# Antibody replacements at the surface of a CDGSH iron-binding protein

The target was an iron-binding zinc finger CDGSH type domain-containing protein: MESFKDPGQIFAYGAAFASLAYALYTKWQVCSLSAKINHTIQKDNAKVVHSFDMEDLGNNETFCRCWKSKKFPYCDGAHNKHNKETGDNIGPLIIKQKAA

The starting binder was an antibody Fv: VH: EVQLLESGGGLVQPGGSLRLSCAASGFISPVSVLSWVRQAPGKGLEWVSSIGVGNGRIYYADSVKGRFTISRDNSKNTLYLQMNSLRAEDTAVYYCARRNIMHITGGKGSVVWGQGTTVTVSS VL: QAVLTQPASLSASPGASASLTCTLRSGINVGDKSIKWYQQKPGSPPQYLLRYYSDSDKQQGSGVPSRFSGSKDASANAGILLISGLQSEDEADYYCMIRGSKREVFGGGTKLTVL

The site consisted mostly of target loops, with Glu55 and Asp56 in a helix and Glu61 in a strand. It offered the rings of Phe52, Pro73 and Tyr74, several acidic side chains, and accessible backbone at Ser51. The heavy chain made most of the starting contacts, especially through CDR-H3.

Antibody residues carry the prefix H: or L: and are numbered sequentially along each chain; target residues have no prefix. All structures and outcomes here were computed, and none was tested experimentally.

## H:V31H, H:M102Q and H:H103T

In the starting design, H:Val31 lay against Phe52 and Pro73, H:Met102 against His50 and Phe52, and H:His103 paired its backbone with Ser51. Replacing all three was predicted to weaken binding. The candidate could not be placed reliably on the target, so no single replacement could be blamed.

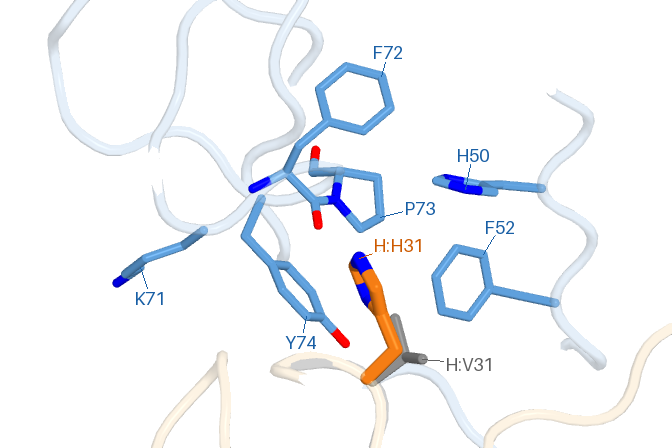
H:V31H is overlaid on the earlier pose near Phe52, Pro73 and Tyr74, with the old side chain gray, the new one orange and target residues blue. Only one of the repeated predictions is pictured each time, with dashes for its possible hydrogen bonds; the text goes by what most predictions agree on, which may be fewer bonds.

## H:R99K

H:Arg99 in CDR-H3 formed a salt bridge with Asp56. Lysine was predicted to be harmless but offered no gain, so arginine stayed. The bridge survived, suggesting that either positive side chain could serve here.

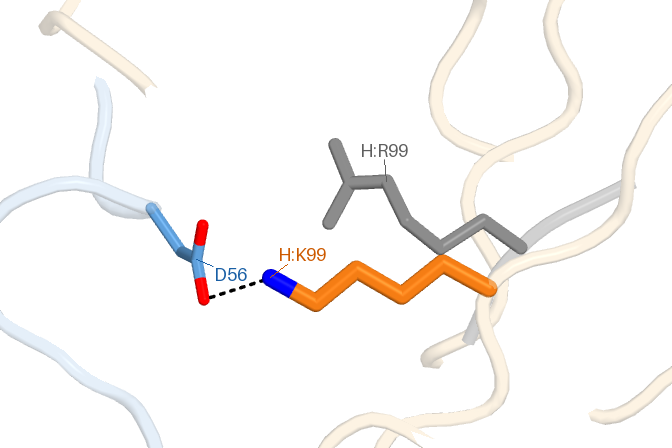
H:R99K is shown beside Asp56.

## L:K102R

L:Lys102 in CDR-L3 only grazed Asn59. Arginine left predicted binding about the same and was not kept. It hydrogen-bonded to Asn59, but a bond at the rim competes with water and may have added little.

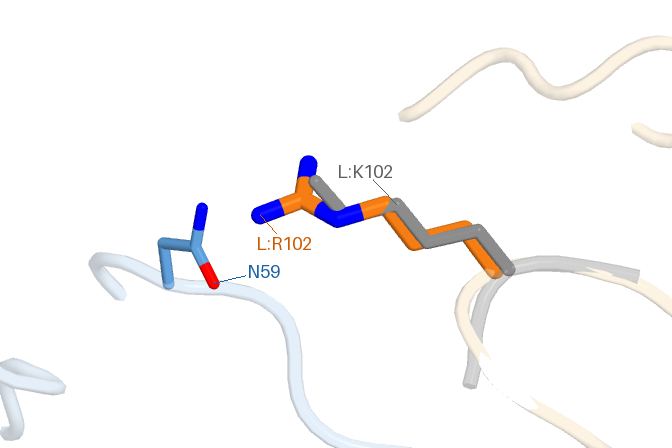
L:K102R is shown beside Asn59.

## H:G54Y

H:Gly54 in CDR-H2 made a backbone hydrogen bond to Lys71. The tyrosine candidate outperformed the starting design in silico and became the current lead.

The ring rested against Lys71 and Tyr74. H:Pro30 and H:Val31 also reached Tyr74, and H:Met102 reached Pro73. This broader nonpolar packing probably outweighed the losses: H:Asn55 left Tyr74, and H:Arg57 gave up its bonds to Asn60 and Glu61.

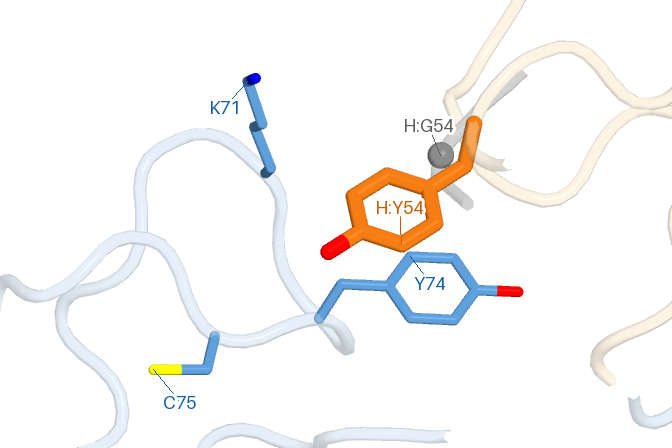
H:G54Y is shown with Lys71, Tyr74 and Cys75.

## H:T105I

In the current lead, H:Thr105 in CDR-H3 touched Val49 and shared a backbone hydrogen bond with it. Isoleucine was predicted to strengthen binding and was carried forward.

It preserved both contacts and also reached Ser51, although H:Val31 lost Phe52 and H:Tyr54 lost Lys71. Both threonine and isoleucine branch at the beta carbon, which suits an extended backbone, but isoleucine probably gave Val49 a better nonpolar partner.

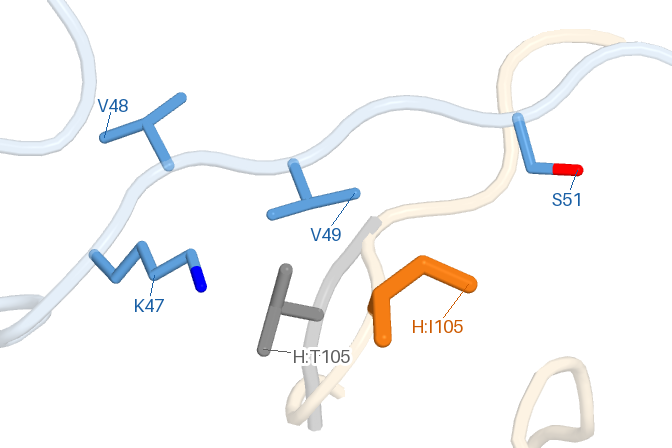
H:T105I is shown with Val49 and Ser51.

## H:I105W

H:Ile105, now lying across Val49 and Ser51, was exchanged for tryptophan. The candidate performed about as well as the current lead in silico, and isoleucine remained. Tryptophan held Val49 but lost Ser51, while H:Asn55 bonded to Glu61 and H:His103 reached Phe52. Extra bulk was apparently tolerated without reward.

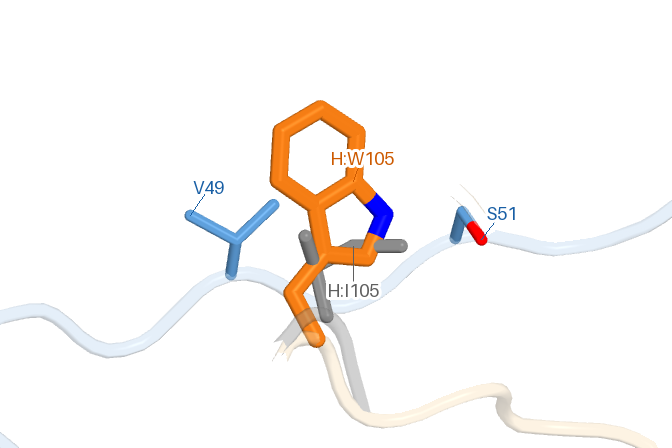
H:I105W is shown with Val49 and Ser51.

## H:V31N, H:Y54S and L:D57I

H:Val31 in CDR-H1 touched Pro73 and Tyr74, H:Tyr54 touched Tyr74, and L:Asp57 in CDR-L2 hydrogen-bonded to Ser51. Together, their replacements were predicted to diminish binding sharply.

H:Asn31 hydrogen-bonded to Tyr74, but H:Ser54 found no stable partner and L:Ile57 only brushed Ser51. H:Pro30 lost Tyr74, and H:His103 lost a hydrogen bond to Asp53. Reduced packing around Tyr74 was a plausible cause, though inseparable from the lost polar contacts.

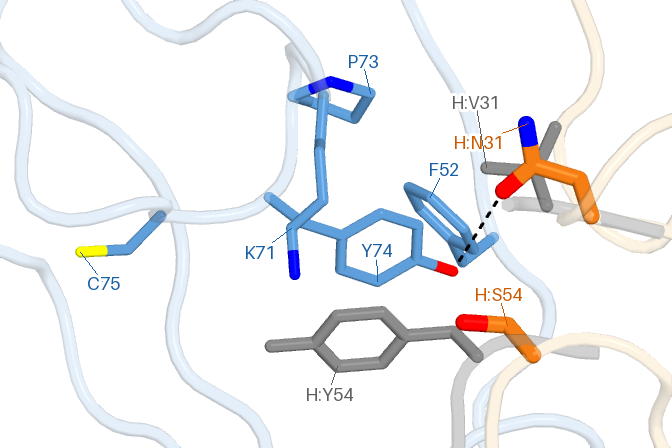
H:V31N and H:Y54S are shown near Lys71, Pro73 and Tyr74.

## H:H103G

H:His103 in CDR-H3 lay against Ser51, paired with its backbone and hydrogen-bonded to Asp53. Glycine was predicted to be very harmful, and the candidate had no dependable bound arrangement. Glycine can still form backbone hydrogen bonds, so the likely costs were the missing side chain and a more flexible loop.

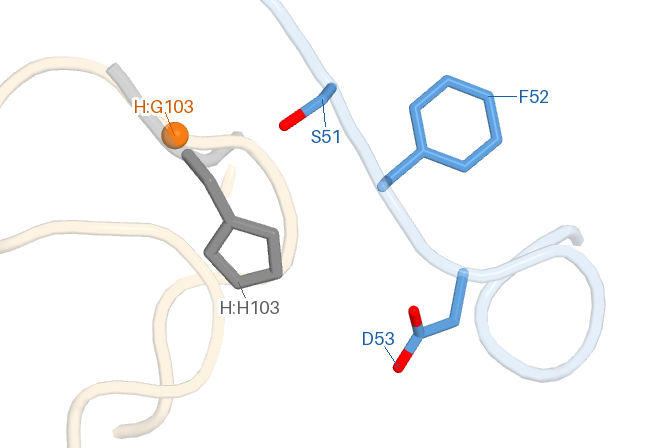
H:H103G is shown with Ser51, Phe52 and Asp53.

## H:I101R

H:Ile101 in CDR-H3 sat against Phe52 and Asp56. With arginine there, the candidate underperformed the current lead in silico by a wide margin.

Arginine retained both contacts and added a salt bridge with Glu61 and hydrogen bonds to Tyr74 and the Asp56 backbone. These contacts did not explain the result. Possibly, stripping water from a charge beside Phe52 cost more than the new bonds returned.

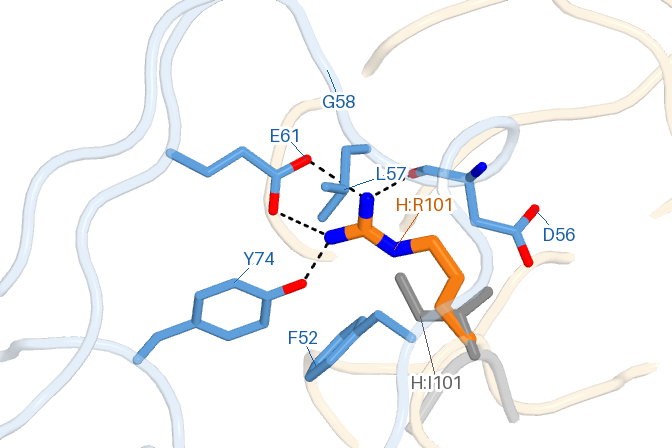
H:I101R is shown among Phe52, Asp56, Glu61 and Tyr74.

## L:K33R

L:Lys33 in CDR-L1 leaned on Glu55 and formed a salt bridge with it. Arginine was predicted to be neutral and was not adopted. It made only marginal contact with Glu55, suggesting that this bridge contributed little.

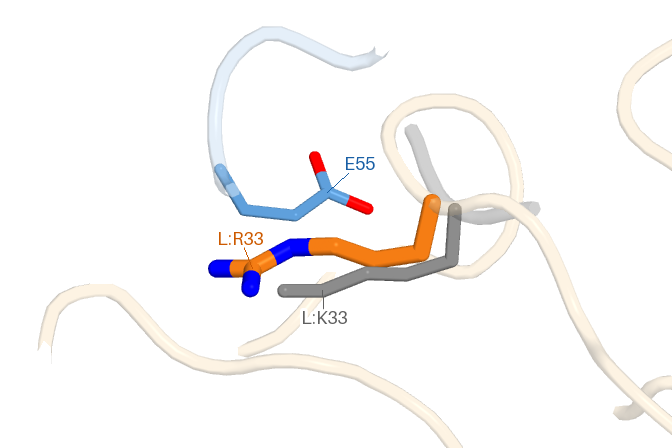
L:K33R is shown beside Glu55.

## H:V31L, H:R57V and L:S34R

H:Val31 contacted Pro73 and Tyr74, H:Arg57 in CDR-H2 rested on Gly58, and L:Ser34 in CDR-L1 hydrogen-bonded to Asp53. The combined replacements were predicted to weaken binding greatly.

H:Leu31 kept the same partners, H:Val57 skimmed Leu57 and Gly58, and L:Arg34 formed a salt bridge with Asp53. H:Asn55 gained a bond to Glu61, but H:Pro30 lost Tyr74, H:His103 lost Asp53, and L:Asp57 lost Ser51. The larger side chains may have displaced their neighbours, though no individual effect was isolated.

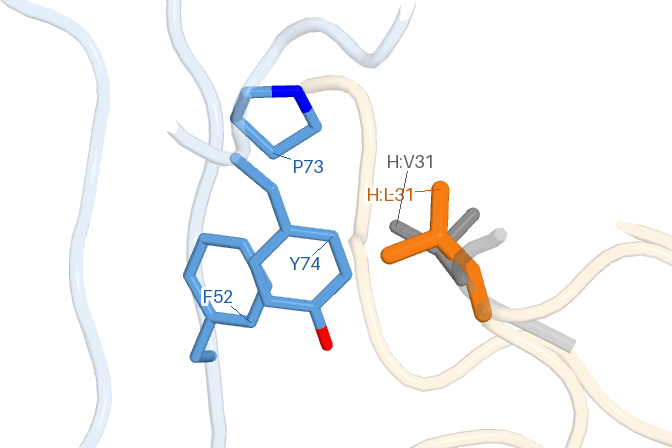
H:V31L is shown with Phe52, Pro73 and Tyr74.

## L:S34N

Here L:Ser34, with its hydrogen bond to Asp53, was replaced alone. Asparagine underperformed heavily in silico.

It bonded to both Asp53 and Glu55, and the heavy chain gained contacts with Phe52, Lys71 and Cys75. However, L:Lys36 lost its salt bridge with Asp53, and L:Asp57 and H:Ile105 both lost Ser51. As with arginine, a residue larger than serine seemed to disturb the surrounding network.

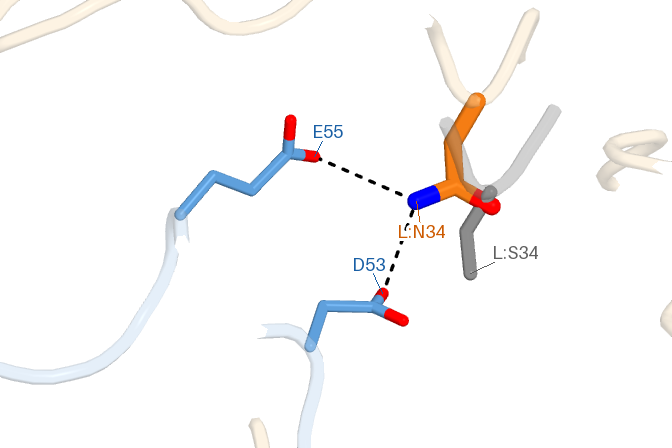
L:S34N is shown with Asp53 and Glu55.

## H:Y54H, H:R57K and L:R99L

H:Tyr54 touched Tyr74, and H:Arg57 touched Gly58. L:Arg99 in CDR-L3 lay along Glu55, bonded to its backbone and formed a salt bridge with Asp56. The three replacements were predicted to boost binding, and all entered the current lead.

H:His54 kept a ring against Tyr74, H:Lys57 just reached Asn59, and L:Leu99 retained only the packing against Glu55. L:Lys36 lost its bridge to Asp53. The contacts did not account for the gain, and credit belonged to the set as a whole.

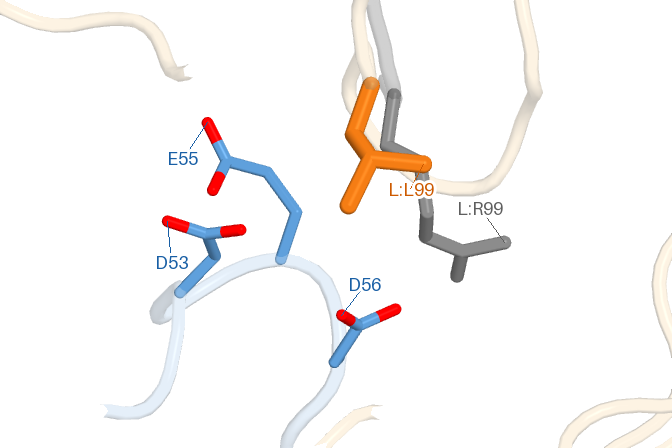
L:R99L is shown with Asp53, Glu55 and Asp56.

## H:M102L

H:Met102 in CDR-H3 nestled among His50, Phe52 and Pro73. Leucine was predicted to be harmful. It touched the same residues, but H:Val31 lost Pro73. Flexible, unbranched methionine probably fitted between these rings better than branched leucine.

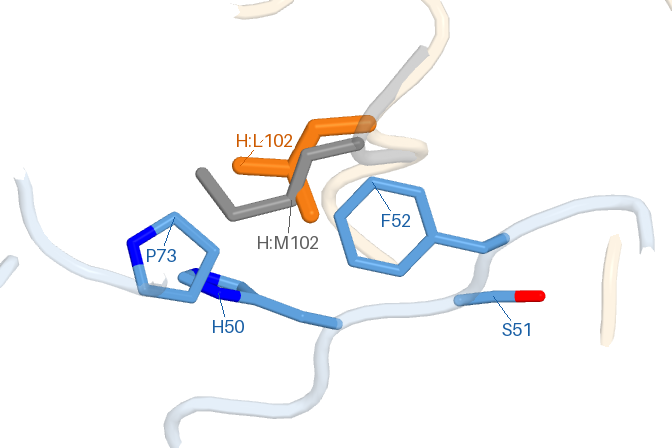
H:M102L is shown among His50, Phe52 and Pro73.

## H:I104H, L:G100K and L:K102Q

H:Ile104 in CDR-H3 rested against Gln42, while in CDR-L3, L:Gly100 grazed Glu55 and L:Lys102 grazed Ala100. This candidate underperformed in silico, leaving the current lead unchanged.

H:His104 kept Gln42, hydrogen-bonded to it and reached His50. L:Lys100 had no lasting target contact, and L:Gln102 brushed Glu55. Nothing in these contacts clearly explained the decline.

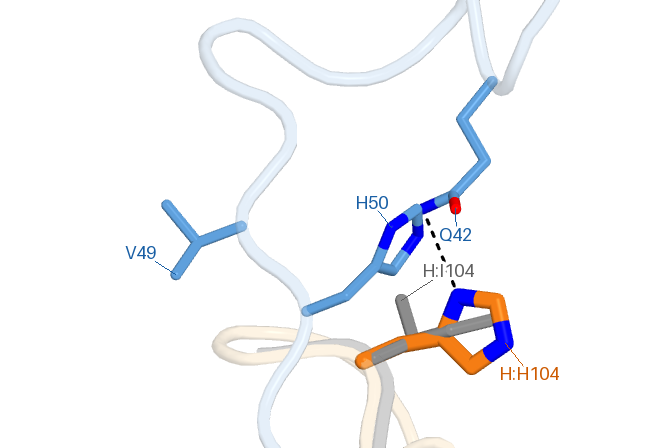
H:I104H is shown with Gln42, Val49 and His50.

## The best design

The best design of the series carried H:G54H, H:R57K, H:T105I and L:R99L. It far outperformed the start in silico, and its interface was predicted with confidence.

Its sequence was: VH: EVQLLESGGGLVQPGGSLRLSCAASGFISPVSVLSWVRQAPGKGLEWVSSIGVHNGKIYYADSVKGRFTISRDNSKNTLYLQMNSLRAEDTAVYYCARRNIMHIIGGKGSVVWGQGTTVTVSS VL: QAVLTQPASLSASPGASASLTCTLRSGINVGDKSIKWYQQKPGSPPQYLLRYYSDSDKQQGSGVPSRFSGSKDASANAGILLISGLQSEDEADYYCMILGSKREVFGGGTKLTVL

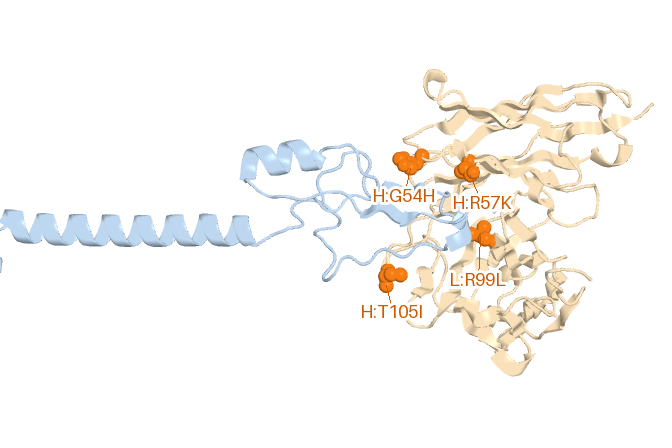
The whole complex is shown with the target pale blue, the binder pale orange and side chains that differ from the start as orange spheres.

## What the predictions favored

CDR-H3 carried the core of the modelled interface. The predictions favored nonpolar H:Ile101 and flexible H:Met102 against Phe52, H:His103 at Ser51 and Asp53, and a hydrophobic residue at H:105, where isoleucine and tryptophan served alike. Backbone pairing with Val49 and Ser51 anchored this loop, and either arginine or lysine at H:99 matched Asp56.

Around Pro73 and Tyr74, the better candidates combined H:Pro30 and H:Val31 with an aromatic ring at H:54. On the light chain, they kept small, polar L:Ser34 beside Asp53 and L:Asp57 beside Ser51. L:Leu99 and H:Lys57 were supported only as part of a group.

The predictions argued against arginine at H:101, leucine at H:102, glycine at H:103 and larger residues at L:34, while lysine-to-arginine swaps at the rim changed little. Extra hydrogen bonds and salt bridges were poor guides to predicted binding; the better designs extended their packing while preserving the fit of CDR-H3.